# Reading a Nanobody Interface, One Substitution at a Time

The target is a Fido domain-containing protein from Alkalihalophilus, and the binder is a nanobody. Each chain is numbered sequentially from its first residue.

Target sequence: MQVKEYKPSSYNLDAYPILFELENHMRDTIFLNKKYYDPKDIPHVMTFSMLYLQLQKQYSKGNRAFSHLMLAFIEKSLPIRNKVCHMEEITEDEFDTLELCLKLVRIGIKNRDYKFNK

Starting nanobody, the first parent: QVQLVESGGGLVQAGGSLKVSCAASGRPVSRLATAWFRQAPGKEREFVSGISRDGRTDYADSVKGRFTISRDNTKNTVSLQMDSLKPEDTAVYYCAATGAPIDDLSEEAFYMYWGQGTQVTVSS

Modelled complex:
């Protein structure tokens, strides 16, 4: 008796490491400068959407660790991340959106280190 | 996932015309923002022209009025008609594309897929 196999699309498979890296960059950025957060306001566990909202809050306080453009692509990634986490198939365009989001975040982080003459 | 192949490059005299084309495979060009970039020897790669997924076009100031970008959904190609060519238009011309919802067509960093380039040489 043969058991049915289920396989995710290659886009969903490839999206997970992108989301993993992206989410960790968002966490690291939130804790980068104590000027912009109050430890009492940070939940012990934060979902992707909670990380985004905290980054937006810090941006409104003057934190420019992520640009407005980077935050806009993080926002566009929210529904795509939800589809991946709910085992829903993402589209090719949604995958490109995630890739661009991570690319912009990586550029932003690299430029911070570059500005400190390292 | 998306492959881009440029064609139509070559040698042309100043004041002449040339058409370069970018054939896409793996995805319809109607789902892609597509742009042409060029790089002359010893220079940084620069934006030439782009067309968004919804058909909005943009041009570098140096080529406005001389170059026309167009998209053919039937052939799955994006083309750049280059008229009134000058020696300073000599460069390798690259086709680039993305499915991401970008607004600024001129930002090189936004494009995920790149062709190998095609040489355009304008003799004086």
């Amino acid at each position: 008796m043969q058991v049915k196999e289920y396989k995710p699309s290659s886009y969903n498979l490839d999206a997970y490491p992108i989301l993993f890296e992206l989410e960790n960059h968002m966490r690291d950025t939130i804790f980068l400068n104590k000027k912009y957060y109050d430890p009492k306001d940070i939940p012990h566990v934060m979902t992707f959407s909670m990380l985004y909202l905290q980054l937006q809050k810090q941006y409104s306080k003057g934190n420019r660790a992520f640009s407005h453009l980077m935050l806009a692509f993080i926002e566009k990634s929210l529904p795509i991340r939800n589809k991946v986490c709910h085992m829903e198939e993402i589209t090719e365009d949604e995958f490109d959106t995630l890739e661009l989001c991570l690319k912009l975040v990586r550029i932003g982080i690299k430029n911070r280190d570059y500005k400190f003459n390292k | 996932q998306v492959q881009l192949v440029e064609s139509g490059g070559g040698l042309v005299q100043a004041g002449g015309s040339l058409k370069v084309s970018c054939a896409a495979s793996g995805r319809p060009v109607s789902r892609l923002a597509t742009a042409w970039f060029r790089q002359a020897p010893g220079k940084e790669r620069e934006f030439v022209s782009g067309i968004s997924r919804d058909g909005r076009t943009d041009y570098a100031d140096s080529v406005k009025g001389r170059f026309t970008i167009s998209r053919d959904n039937t052939k799955n190609t994006v083309s750049l008609q280059m008229d009134s060519l000058k020696p300073e238009d000599t460069a390798v011309y690259y086709c680039a594309a993305t499915g991401a919802p970008i607004d600024d067509l001129s930002e090189e960093a936004f494009y995920m897929y790149w062709g190998q380039g095609t040489q355009v040489t304008v003799s004086s």

The structures and binding effects described here are all computed; however plausible they look, none has been measured.

## 1. p.Phe110Leu

Could p.Phe110Leu, in the binder's CDR3 loop, weaken the interaction with the target? Yes, the prediction is that it weakens it. Phe110 packs on the target's Leu69, Leu100 and Leu104, and Leu110 still touches all three, so the list of contacts doesn't explain the loss. Perhaps the smaller, non-aromatic side chain simply covers less of this greasy surface. The parent stays as it was.

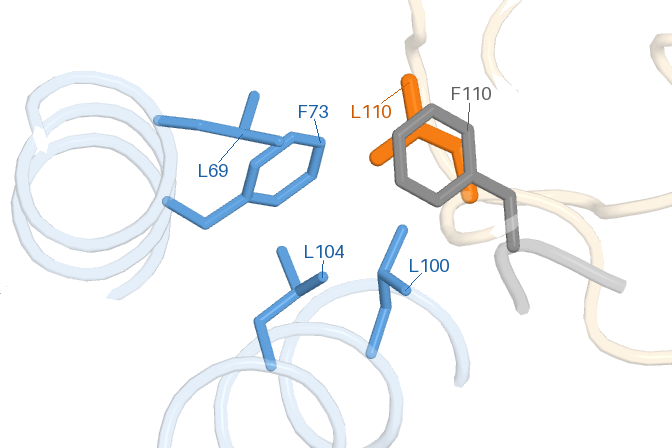
p.Phe110Leu beside target residues Leu69, Phe73, Leu100 and Leu104 (old side chain gray, new one orange, target blue). In every panel, a dashed line is a polar contact in that particular model; the text goes by what most predictions agree on, which may be fewer bonds.

## 2. p.Tyr113Asn

Does p.Tyr113Asn, near the end of CDR3, weaken or strengthen binding to the target? Neither; predicted binding holds steady. Tyr113 hydrogen-bonds to the target's Asp96 and packs against it, while Asn113 keeps no lasting contact. Binder Met112 now packs on the target's Lys103, which may offset part of what is lost. The parent is unchanged.

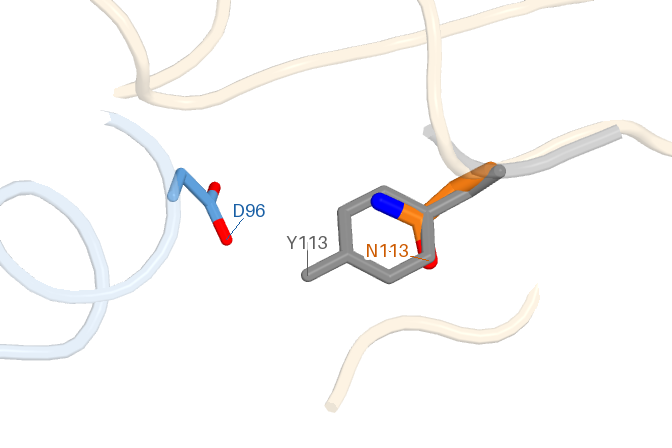
p.Tyr113Asn beside target residue Asp96.

## 3. p.Arg53Gln + p.Ala109Ile

Where does the p.Arg53Gln + p.Ala109Ile mutant, changed in CDR2 and CDR3, land relative to the parent? Above it, by prediction. Gln53 loses Arg53's salt bridge with the target's Asp93, but binder Arg31 now pairs with Glu92 as well as Asp93. Ile109 keeps the backbone hydrogen bond to Lys103 that Ala109 made, and adds packing on Leu104. A larger greasy side chain plausibly suits that leucine, though the pair was tested together and neither substitution can claim the gain. Both are carried forward in the new parent.

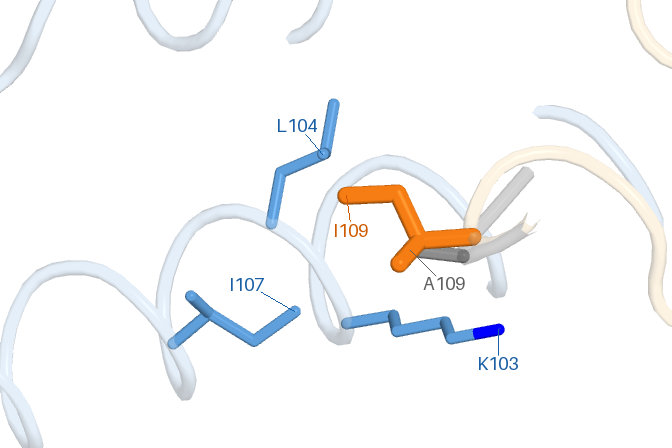
p.Ala109Ile beside target residues Lys103, Leu104 and Ile107.

## 4. p.Pro101Leu + p.Ile109Leu

How would p.Pro101Leu + p.Ile109Leu, both in CDR3, change the interaction with the target? It would weaken it, according to the model. Pro101 packs on the target's Lys76 and Thr97; Leu101 only grazes Phe73 and Lys76. Leu109 keeps the backbone hydrogen bond to Lys103 but packs on Lys103 and Ile107 instead of Leu104. Binder Ala100 also loses its packing on the target's Leu100. The weaker contact at position 101 may matter, but this mutant alone can't separate the two changes. The parent stays.

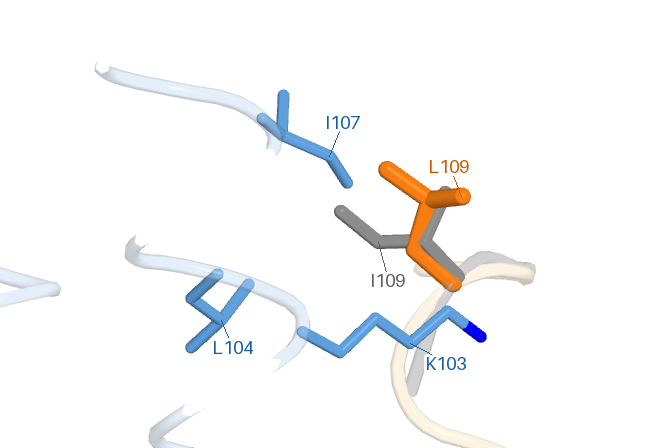
p.Ile109Leu beside target residues Lys103, Leu104 and Ile107.

## 5. p.Gly99Asn + p.Ile109Val

What does p.Gly99Asn + p.Ile109Val do to the strength of the complex? It weakens it, and the predicted drop is large. In the parent, the backbone of binder Gly99 hydrogen-bonds to the target's Asp96, and Ile109 holds Lys103 and Leu104. The mutant's modelled position is too uncertain to say what replaces these contacts. Glycine has no side chain, so asparagine's added bulk may be hard to fit here, but the pairing leaves that open. The parent stays.

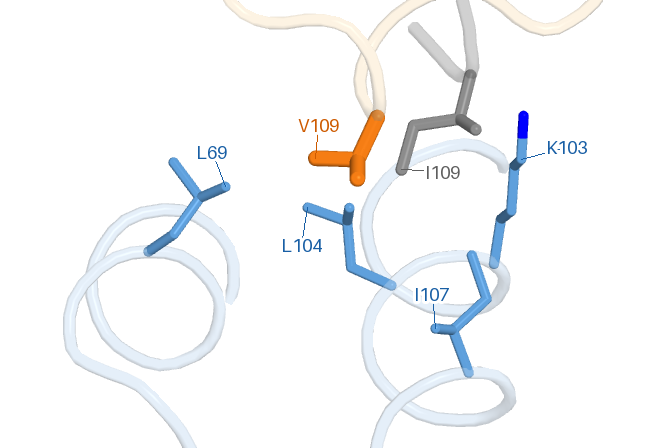
p.Ile109Val beside target residues Leu69, Lys103, Leu104 and Ile107.

## 6. p.Gly99Asn + p.Pro101Phe

Does p.Gly99Asn + p.Pro101Phe improve binding to the target? No, it is expected to make binding much worse. Asn99 returns, now alongside a large aromatic ring in place of Pro101, which packs on Lys76 and Thr97. Again the model offers no trustworthy placement, so the new contacts can't be read. Both side chains are bulkier than the ones they replace, and either or both could disturb the loop. The parent is kept.

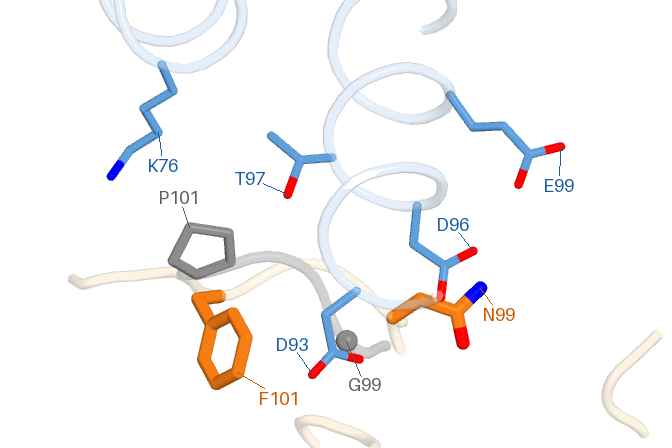
p.Gly99Asn + p.Pro101Phe beside target residues Lys76, Asp93, Asp96, Thr97 and Glu99.

## 7. p.Gly26Ala + p.Gly99Ser

Could p.Gly26Ala + p.Gly99Ser, two small changes in CDR1 and CDR3, weaken the interaction with the target? Yes, and the predicted loss is large. Gly26 makes only slight contact with the target's Glu92, whereas Gly99 supplies the backbone hydrogen bond to Asp96. The mutant has no reliable modelled pose to compare. Even serine's modest side chain may be too much at position 99, though p.Gly26Ala could share the blame. The parent stays.

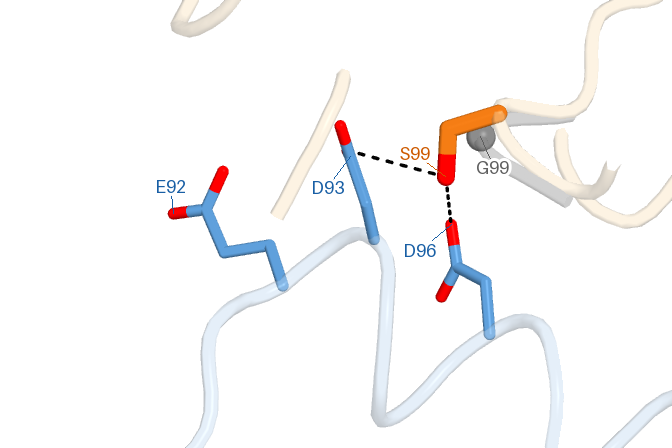
p.Gly99Ser beside target residues Glu92, Asp93 and Asp96.

## 8. p.Ile109Leu

Does p.Ile109Leu, now on its own, weaken or strengthen binding to the target? Neither; it is predicted to be about even. Leu109 keeps the backbone hydrogen bond to Lys103 and trades packing on Leu104 for packing on Ile107. One greasy contact replaces another, which fits the flat result. It also suggests that in mutant 4 the trouble came mainly from Leu101, or from the combination. The parent keeps Ile109.

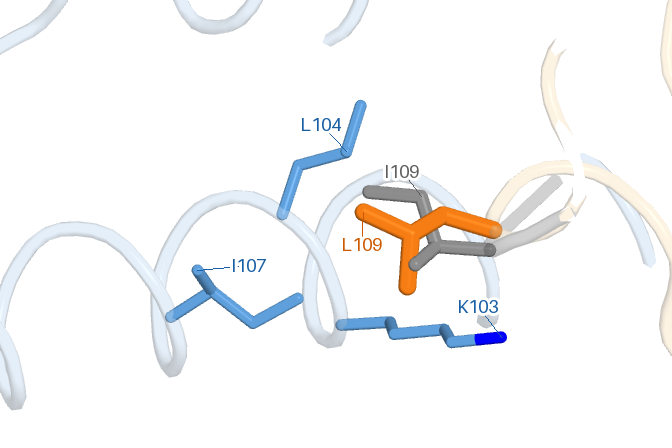
p.Ile109Leu, as a single substitution, beside target residues Lys103, Leu104 and Ile107.

## 9. p.Ala100Tyr + p.Tyr113His

Where does the p.Ala100Tyr + p.Tyr113His mutant land relative to the parent? Below it, by prediction. Tyr100 gains the target's Phe73 and keeps Leu100, but gives up Asp96; His113 loses Tyr113's hydrogen bond to Asp96 and just brushes Glu99. The whole binder shifts, and Arg27 and Arg31 both lose their salt bridges with Asp93. New greasy contacts may not repay those lost charge pairs. Neither substitution can be blamed alone, and the parent stays.

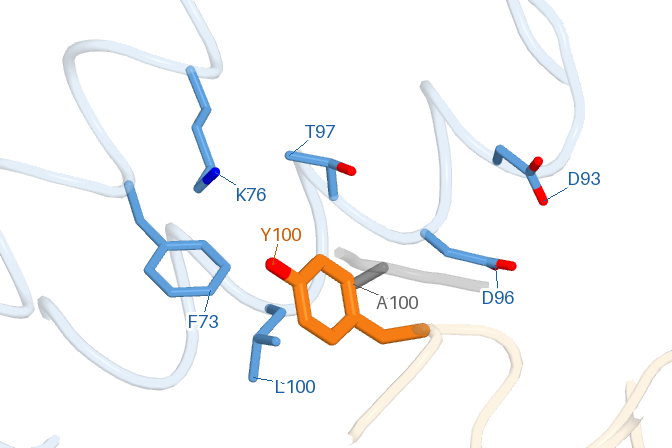
p.Ala100Tyr beside target residues Phe73, Lys76, Asp93, Asp96, Thr97 and Leu100.

## 10. p.Gly99Lys

How would p.Gly99Lys change the interaction with the target? It would weaken it greatly, the model predicts. On paper lysine looks attractive: it forms a salt bridge with the target's Glu99 and packs on Asp96. Yet the backbone hydrogen bond to Asp96 disappears, and binder Arg27 loses its packing on Glu92 and its salt bridge with Asp93. With position 99 changed alone, the cost belongs to this substitution; the new charge apparently doesn't make up for the disturbance. The parent stays.

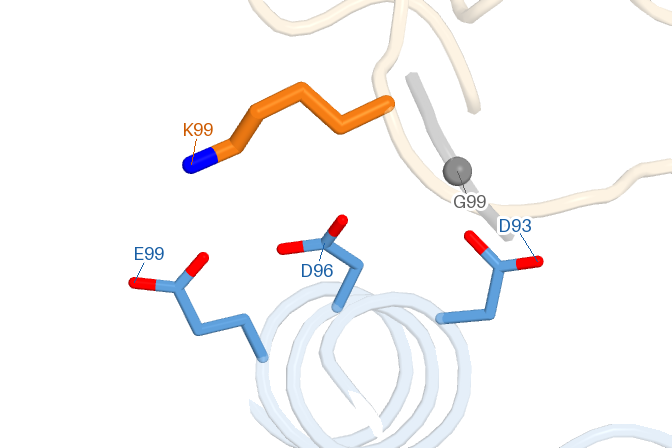
p.Gly99Lys beside target residues Asp93, Asp96 and Glu99.

## 11. p.Ile109Val + p.Phe110Leu

What does p.Ile109Val + p.Phe110Leu do to the strength of the complex? Nothing notable, by prediction. Val109 keeps both of Ile109's contacts, with Lys103 and Leu104. Leu110 keeps Phe110's three leucines and adds Phe73. Elsewhere, Pro101 loses Lys76 and Met112 loses Leu100. Everything at these two positions stays greasy, which may be why little changes. Leu110 alone looked worse in the first parent, but that parent had Ala109, so the two results needn't conflict. The parent stays.

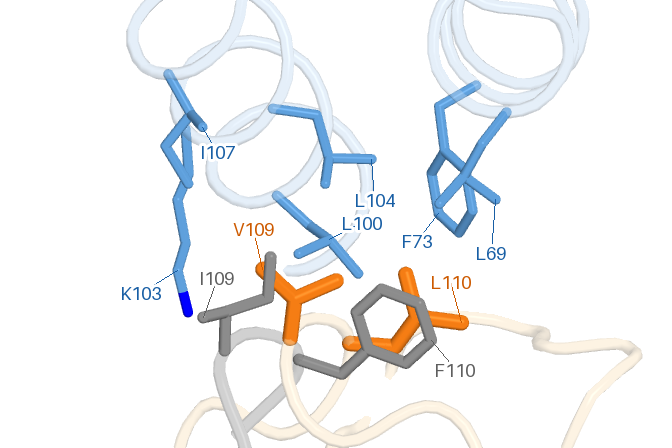
p.Ile109Val + p.Phe110Leu beside target residues Leu69, Phe73, Leu100, Lys103, Leu104 and Ile107.

## 12. p.Arg27Asn

Does p.Arg27Asn, in CDR1, improve binding to the target? No, it is predicted to make binding far worse. Arg27 forms salt bridges with the target's Glu92, Asp93 and Asp96. Asn27 manages a hydrogen bond to Glu92 and still packs there, but it carries no charge to match this acidic cluster. That is the likely reason for the drop. Arg27 remains in the parent.

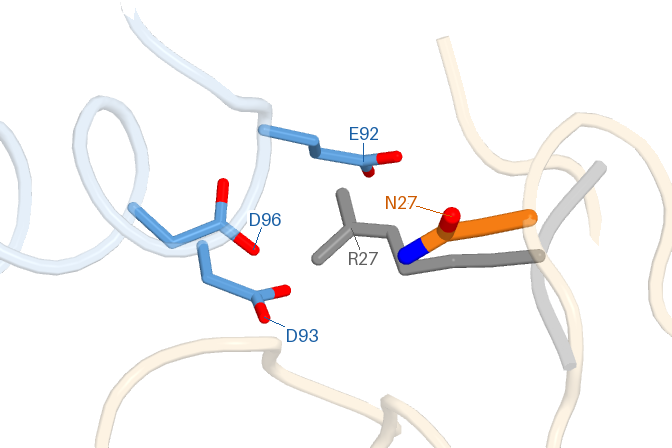
p.Arg27Asn beside target residues Glu92, Asp93 and Asp96.

## 13. p.Ile109Arg + p.Tyr113Thr

Could p.Ile109Arg + p.Tyr113Thr weaken the interaction with the target? Yes, with a large predicted loss. Arg109 keeps the backbone hydrogen bond to Lys103 and packs on Ile107, but leaves Leu104; Thr113 has no lasting contact where Tyr113 met Asp96. A positive side chain beside the target's positive Lys103 and greasy residues is a plausible misfit, though the paired change leaves this unproven. The parent stays.

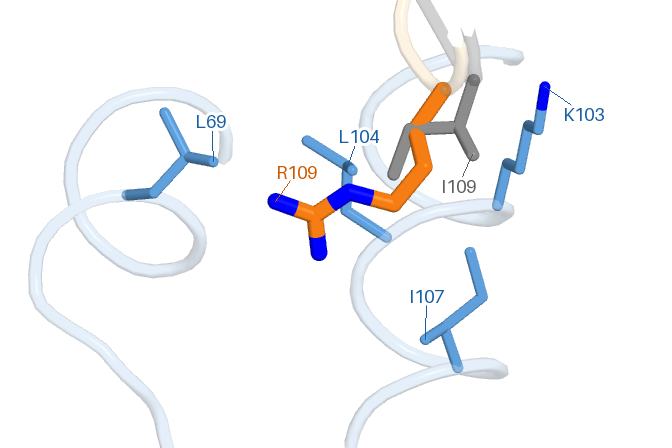
p.Ile109Arg beside target residues Leu69, Lys103, Leu104 and Ile107.

## 14. p.Met112Gln

Does p.Met112Gln, in CDR3, weaken or strengthen binding to the target? It strengthens it, by prediction. In the parent, Met112 packs on the target's Asp96 and Leu100. Gln112 gives up Leu100, but its side chain hydrogen-bonds to the backbone of Asp96 and to Glu99. A polar side chain probably suits these polar partners better than methionine does. Gln112 joins Gln53 and Ile109 in the new parent.

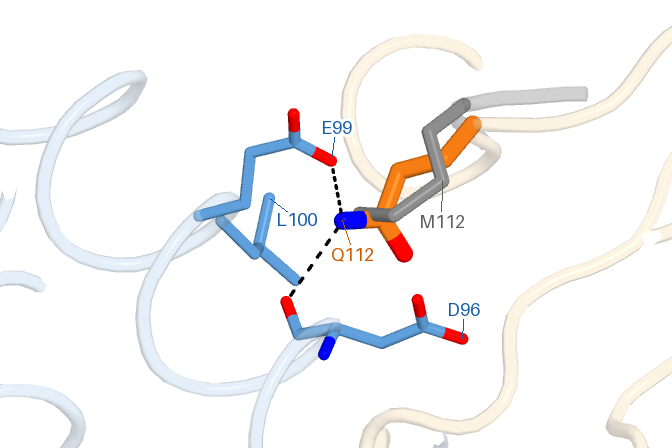
p.Met112Gln beside target residues Asp96, Glu99 and Leu100.

## 15. p.Gly99Arg

Where does the p.Gly99Arg mutant land relative to the parent? Far below it, the model predicts. Arg99 forms salt bridges with the target's Glu92 and Asp96, but the backbone hydrogen bond to Asp96 is gone. Binder Arg27 also loses its packing on Glu92 and its salt bridge with Asp93. The newcomer may be competing with Arg27 for the same acidic patch. The parent keeps Gly99.

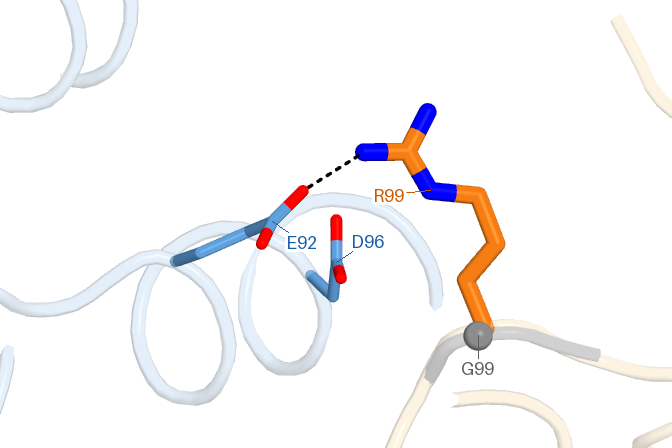
p.Gly99Arg beside target residues Glu92 and Asp96, with the old binder laid onto the new pose.

## 16. p.Thr98Ala + p.Pro101Leu

How would p.Thr98Ala + p.Pro101Leu change the interaction with the target? It would probably weaken it. Thr98 touches Asp96 only lightly, and Ala98 not at all. Leu101 again swaps Pro101's packing on Lys76 and Thr97 for faint contact with Phe73 and Lys76. Gln112 also loses its hydrogen bond to Glu99. Looser packing at position 101 is a likely contributor, but not one this pair can isolate. The parent stands.

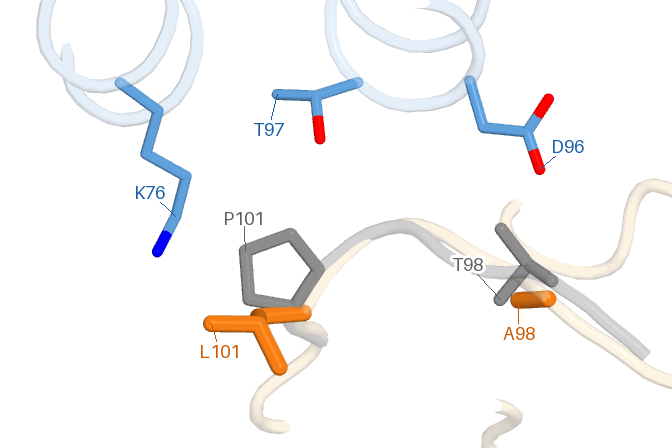
p.Thr98Ala + p.Pro101Leu beside target residues Lys76, Asp96 and Thr97.

## The final design

The overall best is the parent from mutant 14, carrying p.Arg53Gln, p.Ala109Ile and p.Met112Gln. It is predicted to bind better than the starting nanobody.

Final sequence: QVQLVESGGGLVQAGGSLKVSCAASGRPVSRLATAWFRQAPGKEREFVSGISQDGRTDYADSVKGRFTISRDNTKNTVSLQMDSLKPEDTAVYYCAATGAPIDDLSEEIFYQYWGQGTQVTVSS

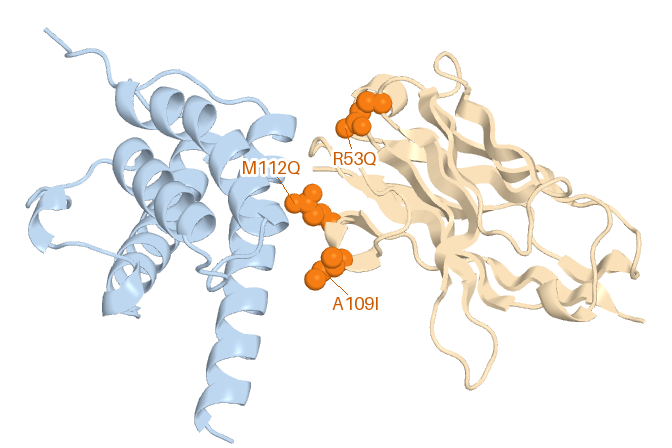
The whole final complex, with the target pale blue, the binder pale orange, and the side chains that differ from the start as orange spheres.

## What does this target want from a binder?

The predictions favor positive charge from CDR1 against the target's acidic cluster of Glu92, Asp93 and Asp96. Arg27 is the tested case, and losing its charge costs a great deal. Arg31 meets the same cluster but was never varied. Arg53 seems dispensable, at least alongside Ile109.

Position 99 favors glycine. Lysine and arginine are each far worse alone, even with new salt bridges, and asparagine and serine appear only in pairs that fail badly. Avoid adding a side chain here, however tempting the acidic neighbors.

Positions 109 and 110 favor greasy side chains facing Leu69, Leu100, Leu104 and Ile107. At 109, isoleucine and leucine look interchangeable, valine is tolerated in one pair, and arginine is best avoided, though it was tested only with a second change. At 110, phenylalanine is the safer choice, since leucine's effect varied with its surroundings.

Position 112 favors a polar side chain such as glutamine, which can hydrogen-bond around Asp96 and Glu99. Proline is the better bet at 101, as every mutant that replaced it fell, always with a partner change. Small Ala100 is worth keeping, on the evidence of a single paired test. Tyr113 is less certain: asparagine was neutral there in the first parent, while histidine and threonine appeared only in losing pairs.